The target was DNA primase from Methylophilaceae.

Target sequence: MSNLNTLLSRLDKVQRIGNNRYKACCPAHGDRSPSLAIKDDGGRLLLHCFSGCQTIDVLGAIGLDFSDIMPEMAEGNFKKDRKPFYAMDILSIIKFETTLVFIYASDMAKGLILSSPDRDRLLLASSRINHAYEVVKNGI

Starting minibinder sequence: SNEFKKIILMTFLIAASITGILLLISSGQKKKAKKYYKKFKKAMKKNSIDEFEKLNKEIQKELKS

Folding the sequences together gives this model.
């Protein structure tokens, strides 16, 4: 099953609006009208929520992550002229995960002790940051 | 692009090292966290991907045990 079919199967009110273009209800907010645009761009799925939800939150709401909308970078034969494409996605991972690490660091500096779920989330951030490093090192 | 790749790799390694040190602190391993913070400061002065790769590998090993 392709990444596109996997993504679309988890969304409500999917409508095709052109070649490689779809819209659906955004799962990250409670909108009942199609507010999520999806484009299949050469094997990479581009998501845009008209209400401003971040792609990572959209994916998380349906049990997916960035690997589910990206070509397999460790195994892929990407053309070099598509590198800025993956660079922007990698930068988005940096932005989101480092913001979260900063929030936890700020909490700890105030003397707060991270709960078990908070520590688990920080462990996840560590895993995601290290994974993104390996993707960049090996693939772009 | 090689320079862009180096910048991104360095950014991720720095972020991963900081995150690992925070995890050591949150688990009560303050002596180990202090040790790796000193190594982090050294790696920052050297500004070298190789030094940060070495540091991150050590921290990840510590978190795994």
């Amino acid at each position: 099953m392709s990444n596109l079919n996997t993504l679309l199967s988890r969304l409500d009110k999917v409508q095709r609006i052109g070649n490689n273009r779809y819209k659906a209800c955004c799962p990250a907010h409670g909108d009942r009208s199609p507010s999520l645009a999806i484009k299949d761009d050469g094997g990479r799925l581009l998501l845009h929520c008209f209400s401003g939800c971040q792609t990572i939150d959209v994916l998380g709401a349906i049990g997916l992550d960035f690997s589910d909308i990206m070509p397999e970078m460790a195994e892929g034969n990407f053309k070099k002229d598509r590198k800025p494409f993956y660079a922007m996605d990698i930068l988005s991972i940096i932005k989101f995960e480092t913001t979260l690490v900063f929030i936890y660091a700020s909490d700890m500096a105030k003397g707060l002790i991270l709960s078990s779920p908070d520590r688990d989330r920080l462990l996840l951030a560590s895993s995601r940051i290290n994974h993104a490093y390996e993707v960049v090192k090996n693939g772009i | 692009s090689n320079e862009f790749k180096k910048i991104i790799l360095m950014t991720f390694l720095i972020a991963a090292s900081i995150t690992g040190i925070l995890l050591l602190i949150s688990s009560g391993q303050k002596k180990k966290a202090k040790k790796y913070y000193k190594k982090f400061k050294k790696a920052m002065k050297k500004n070298s991907i190789d030094e940060f790769e070495k540091l991150n590998k050590e921290i990840q090993k510590e978190l795994k045990s």

Every structure and binding outcome here was predicted by computation, not measured.

## Round 1

We began with L13V/T19Y/Q60E, which gave a far weaker predicted binder than the starting design, our first baseline. Binder L13 had rested on target Y133, T19 had sat among target V101, L122 and S126, and Q60 had only grazed the surface. The variant could not be placed reliably. Tyrosine may have been too bulky for threonine's niche, although the other changes could have contributed.

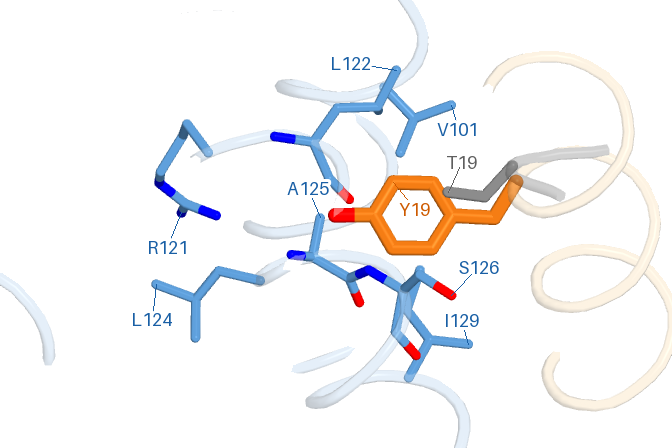
T19Y is laid onto the earlier pose near target V101, L122 and S126, with the old side chain gray, the new one orange and the target blue. Dashes in these pictures mark polar contacts in a single prediction; the discussion ignores those that don't recur across predictions.

## Round 2

Introducing L22N/L23D/S27Q sharply lowered predicted binding. The binder's leucines had covered a hydrophobic patch, L22 against target A105 and M108, and L23 against target L122 and L123, while S27 brushed target R119. No convincing complex emerged, plausibly because polar replacements would have to shed water without finding good partners there.

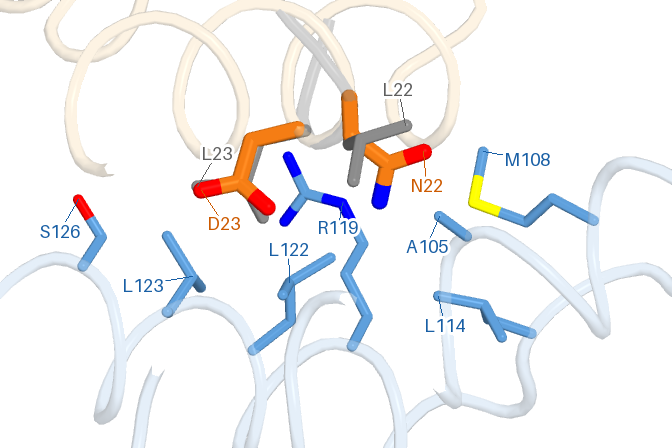
L22N/L23D is overlaid on the earlier pose beside target A105, M108, L122 and L123.

## Round 3

Taken together, I8L/F12I appeared to favor binding strongly in the predictions, and became the baseline. In the binder's first helix, position 8 kept target L91 and V136 and exchanged I94 for A87 and I90. Position 12 kept target I94, I129, A132 and Y133, trading I90 for V136. Both stayed hydrophobic, so the pair probably offered a better fit in shape.

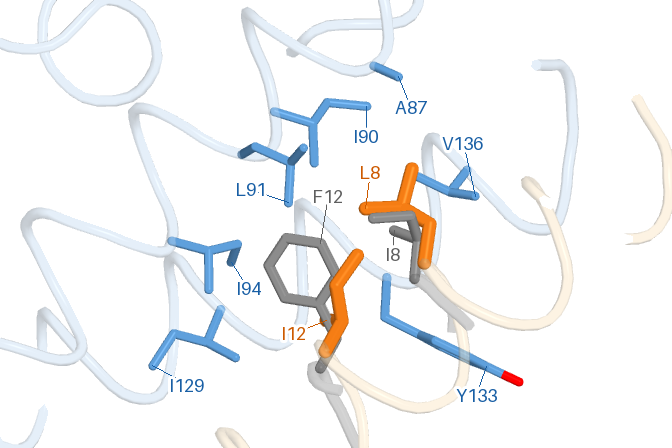
I8L/F12I is shown among target I90, L91, I94, Y133 and V136.

## Round 4

Relative to the new baseline, I12T/S27T/N56G was predicted to be highly detrimental. Binder I12 had filled the hydrophobic site around target I94 and I129, S27 had skimmed target R119, and N56, on the third helix, had hydrogen-bonded to target N130. The variant's placement was uncertain. Threonine likely left position 12 too small and polar, and glycine had no side chain to reach N130.

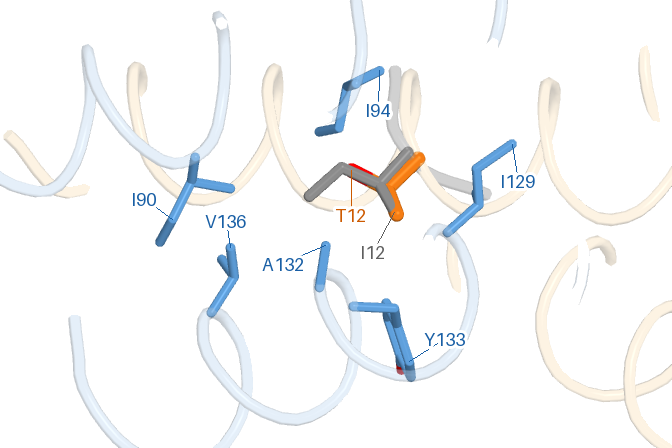
I12T is shown with target I94, I129, Y133 and V136.

## Round 5

The A15P/A16G variant was a weaker predicted binder than the baseline. Binder A15 had leaned on target I129, whereas proline only grazed I94, T98 and I129. Binder position 16 stayed marginal, and the hydrogen bond to target N130 passed from binder N56 to Q60. Proline and glycine both tend to destabilize helices, which may have outweighed the contacts gained elsewhere.

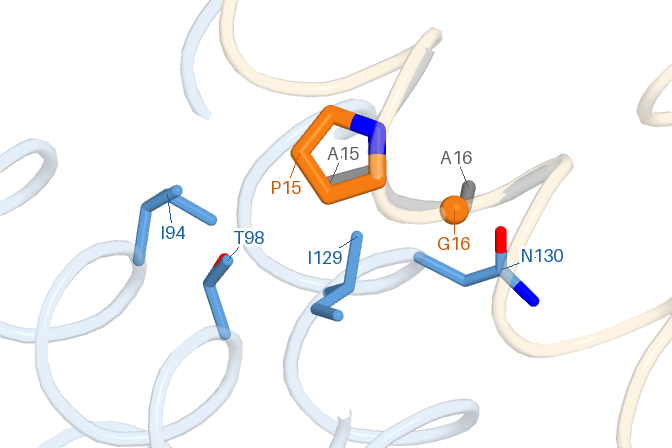
A15P/A16G appears beside target I94, T98, I129 and N130.

## Round 6

Built from the same baseline, L13P/I25Q came out as the weaker binder in the predictions. Binder position 13 still met target Y133, position 25 still met target M108, and target L91 switched from binder L8 to F4. These contacts explained little, though a proline within the first helix may have strained its backbone.

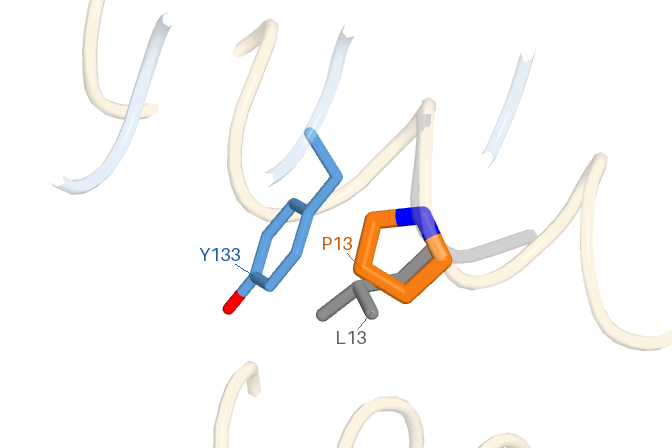
L13P is shown next to target Y133.

## Round 7

Introducing T19M/S27E/Q60A lowered computed binding greatly. Binder T19 had fitted against target V101 and S126, while S27 and Q60 lay at the fringe of the interface. No dependable bound structure was found. As with tyrosine earlier, a larger residue at position 19 may have lacked room.

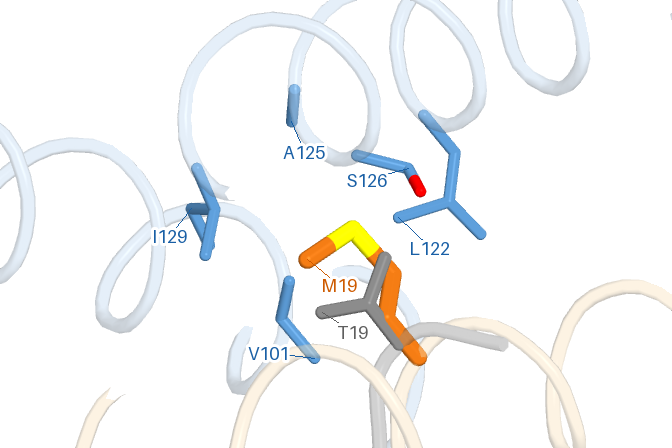
T19M appears among target V101, L122, S126 and I129.

## Round 8

As a set, K5V/L13W/L23Y appeared to disfavor modelled binding heavily. In the baseline, binder K5 had touched target V136 and hydrogen-bonded to the backbone of I140. Binder L13 had met target Y133, and L23 had met target R119, L122 and L123. The new contacts could not be established, but valine cannot replace lysine's side-chain hydrogen bond, and the large rings may have crowded the interface.

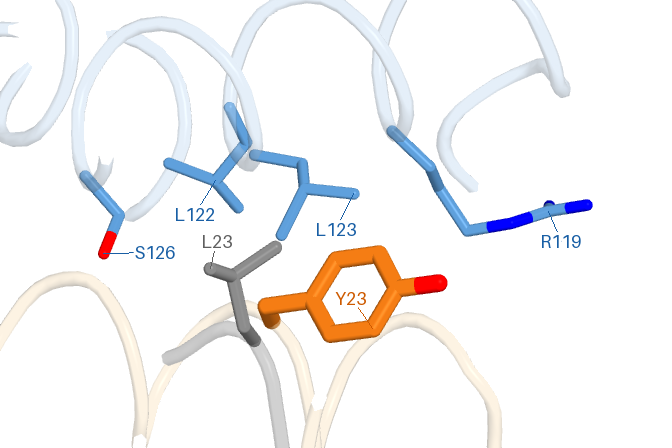
L23Y is shown beside target R119, L122, L123 and S126.

## Round 9

L22I/S27A was predicted to be beneficial for binding, and was carried forward. Binder I22 retained target A105 and M108 but let go of L122, while A27, like the serine before it, only brushed target R119. The contacts did not explain the gain. Isoleucine's shape or alanine's preference for helices might have helped.

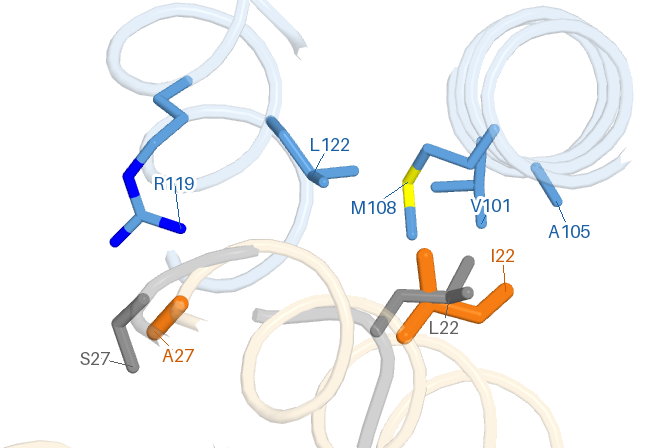
L22I/S27A appears with target A105, M108, R119 and L122.

## Round 10

The N2D/L23M variant was a far weaker predicted binder than the updated baseline. Binder position 2 made no lasting contact in either form. M23 kept target L122 and L123 and added S126, but binder I25 lost target M108. The longer, more flexible methionine may have shifted this end of the helix, though such modest differences hardly explained so large a drop.

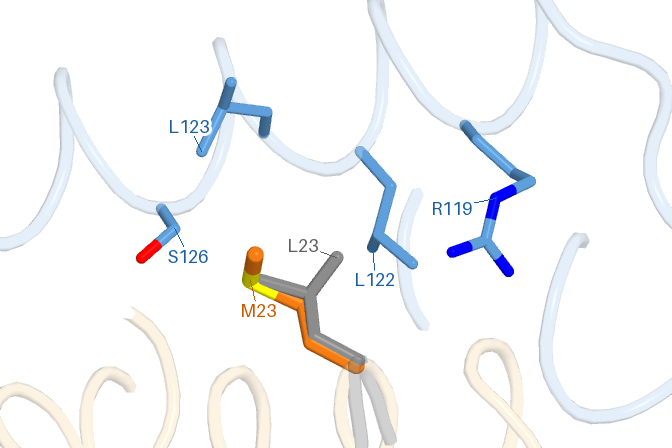
L23M is shown near target L122, L123 and S126.

## Round 11

A16R/L23D, made from that same baseline, was expected to bind far more weakly. Binder A16 had lain just within reach of target I129 and N130, and L23 had nestled against target L122 and L123. The variant found no clear seat. Aspartate again put a charge opposite leucines, and arginine may have needed more space than alanine left.

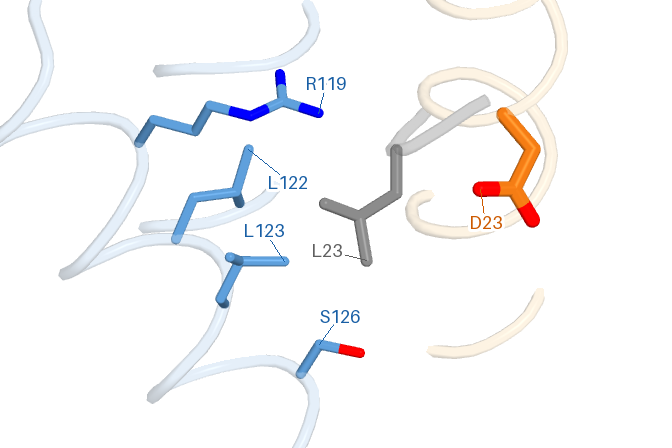
L23D appears beside target R119, L122 and L123.

## Round 12

Introducing L9I/I12R cut predicted binding severely. Binder L9 had lain against target Y133, V136 and K137, with I12 next door among target I90, I94, I129 and their neighbors. No trustworthy arrangement resulted. The cost of burying arginine's charge in that hydrophobic site seemed the likeliest cause, although L9I could have added to it.

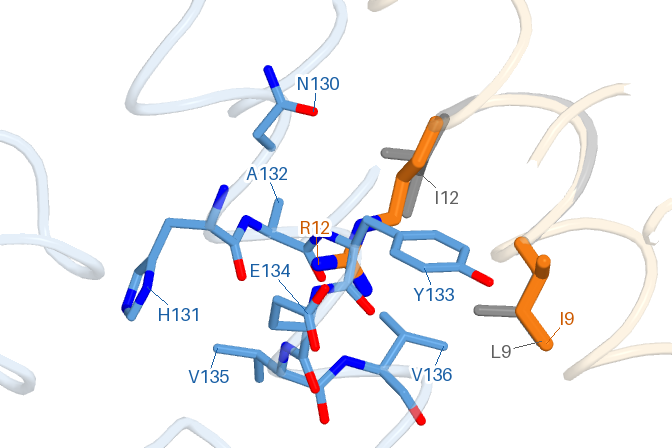
L9I/I12R is laid onto the earlier pose near target A132, Y133 and V136.

## Round 13

In combination, L9I/T19G appeared strongly unfavorable for computed binding. Binder L9's contacts around target Y133 were again at stake, along with T19's against target V101 and S126, and the binding geometry was left unresolved. Glycine may have emptied the niche and loosened the helix. With larger residues also faring poorly, position 19 seemed to suit something threonine-sized, though it was never changed alone.

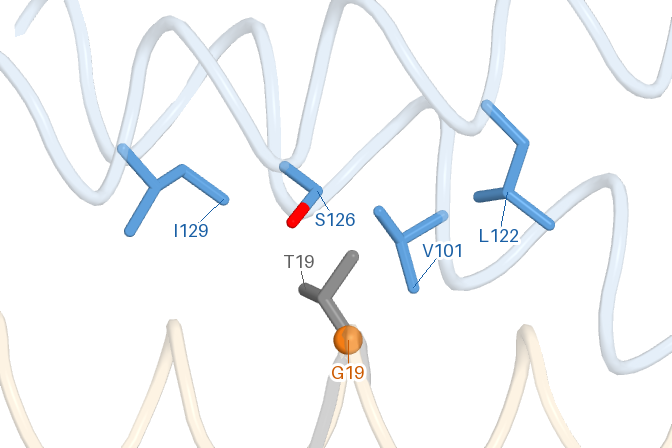
T19G is overlaid on the earlier pose with target V101, L122, S126 and I129.

## Round 14

T11I/S17I/I49L was predicted to benefit binding, and became the baseline. Binder positions 11 and 17 had no persistent target contact before or after, and position 49, on the third helix, gave up a faint touch on target Y133. Binder Q60 now settled against target N130. Direct contacts offered little explanation, so the effect may have come through the binder's own helix packing.

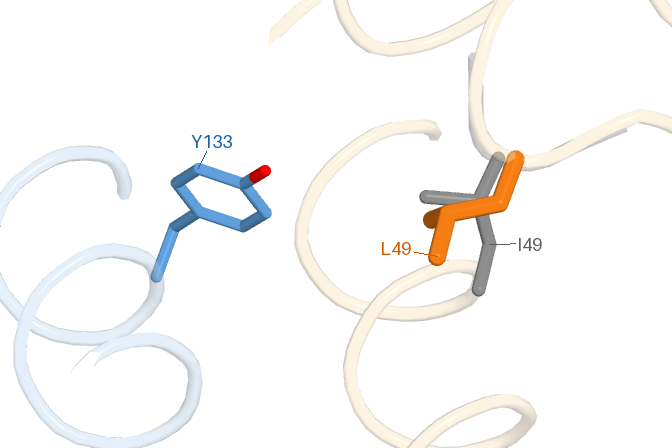
I49L is shown with target Y133.

## Round 15

The L9K/L13V/N56Y variant was modelled as a much weaker binder than that baseline. Binder position 9 kept target V136 but lost Y133 and K137, while V13 still reached Y133. Binder Y56 lay against target N130 and Y133 without asparagine's hydrogen bond, and binder K5 lost its bond to the backbone of target K137. Lysine at position 9 may have been repelled by K137, unsettling this region.

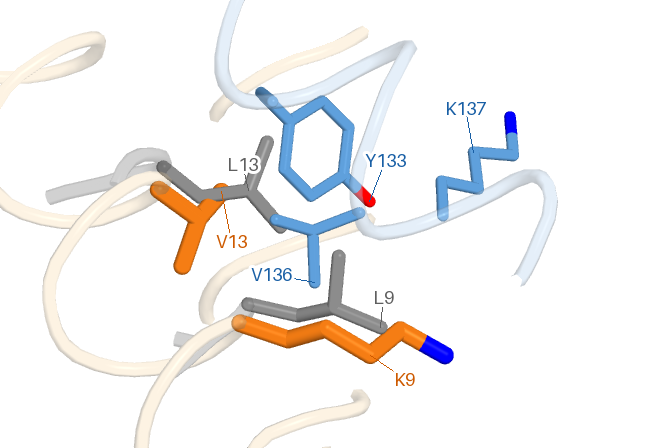
L9K/L13V appears beside target Y133, V136 and K137.

## Round 16

Built on the same baseline, I12Y/I22F was by far the weaker predicted binder. Binder Y12 gained hydrogen bonds to the backbone of target A87 and L91 but lost I129. F22 kept isoleucine's partners, target V101, A105 and M108. Elsewhere, binder K5 lost target V136 and binder S26 lost target M108, suggesting that the bulkier rings disturbed the seating of the helix.

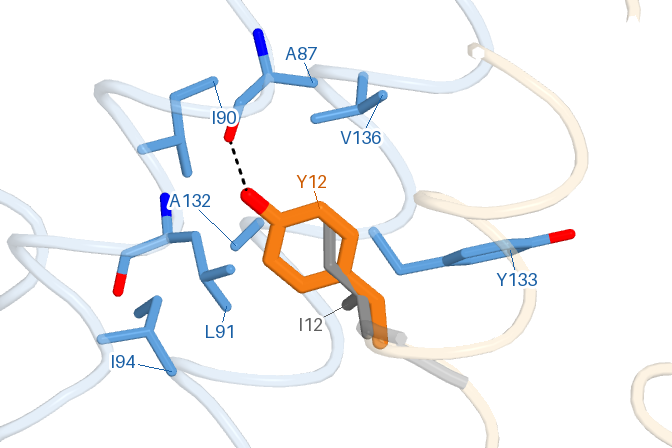
I12Y is shown among target A87, L91, I94 and Y133.

## What the predictions favored

The best design came from round 14 and carried I8L/T11I/F12I/S17I/L22I/S27A/I49L. It was predicted to bind far better than the start, with a confidently modelled interface.

Final sequence: SNEFKKILLMIILIAAIITGIILLISAGQKKKAKKYYKKFKKAMKKNSLDEFEKLNKEIQKELKS

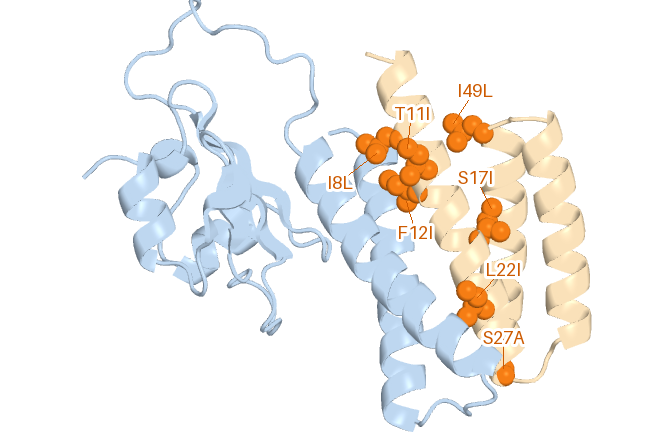
The whole final complex shows the target in pale blue and the binder in pale orange, with side chains changed from the start as orange spheres.

Because changes always came in groups, preferences at single positions remained inferences. The predictions favored an unbroken first helix presenting aliphatic side chains to the target's hydrophobic surface. At one end, binder L8, L9, I12 and L13 covered the region around target L91, I94, Y133 and V136. In the middle, a compact T19 met target V101 and S126. At the other end, binder I22 and L23 covered target A105, M108, L122 and L123.

Polar residues suited the edges, where binder K5 bonded to the backbone of target K137, S26 to target R119, E53 to target Y133 and K137, and N56 to target N130.

The predictions disfavored variants with charged or polar residues at binder positions 9, 12, 22 and 23, aromatic rings at 12, 13, 19, 22 and 23, methionine at 19 or 23, or new prolines or glycines within the first helix.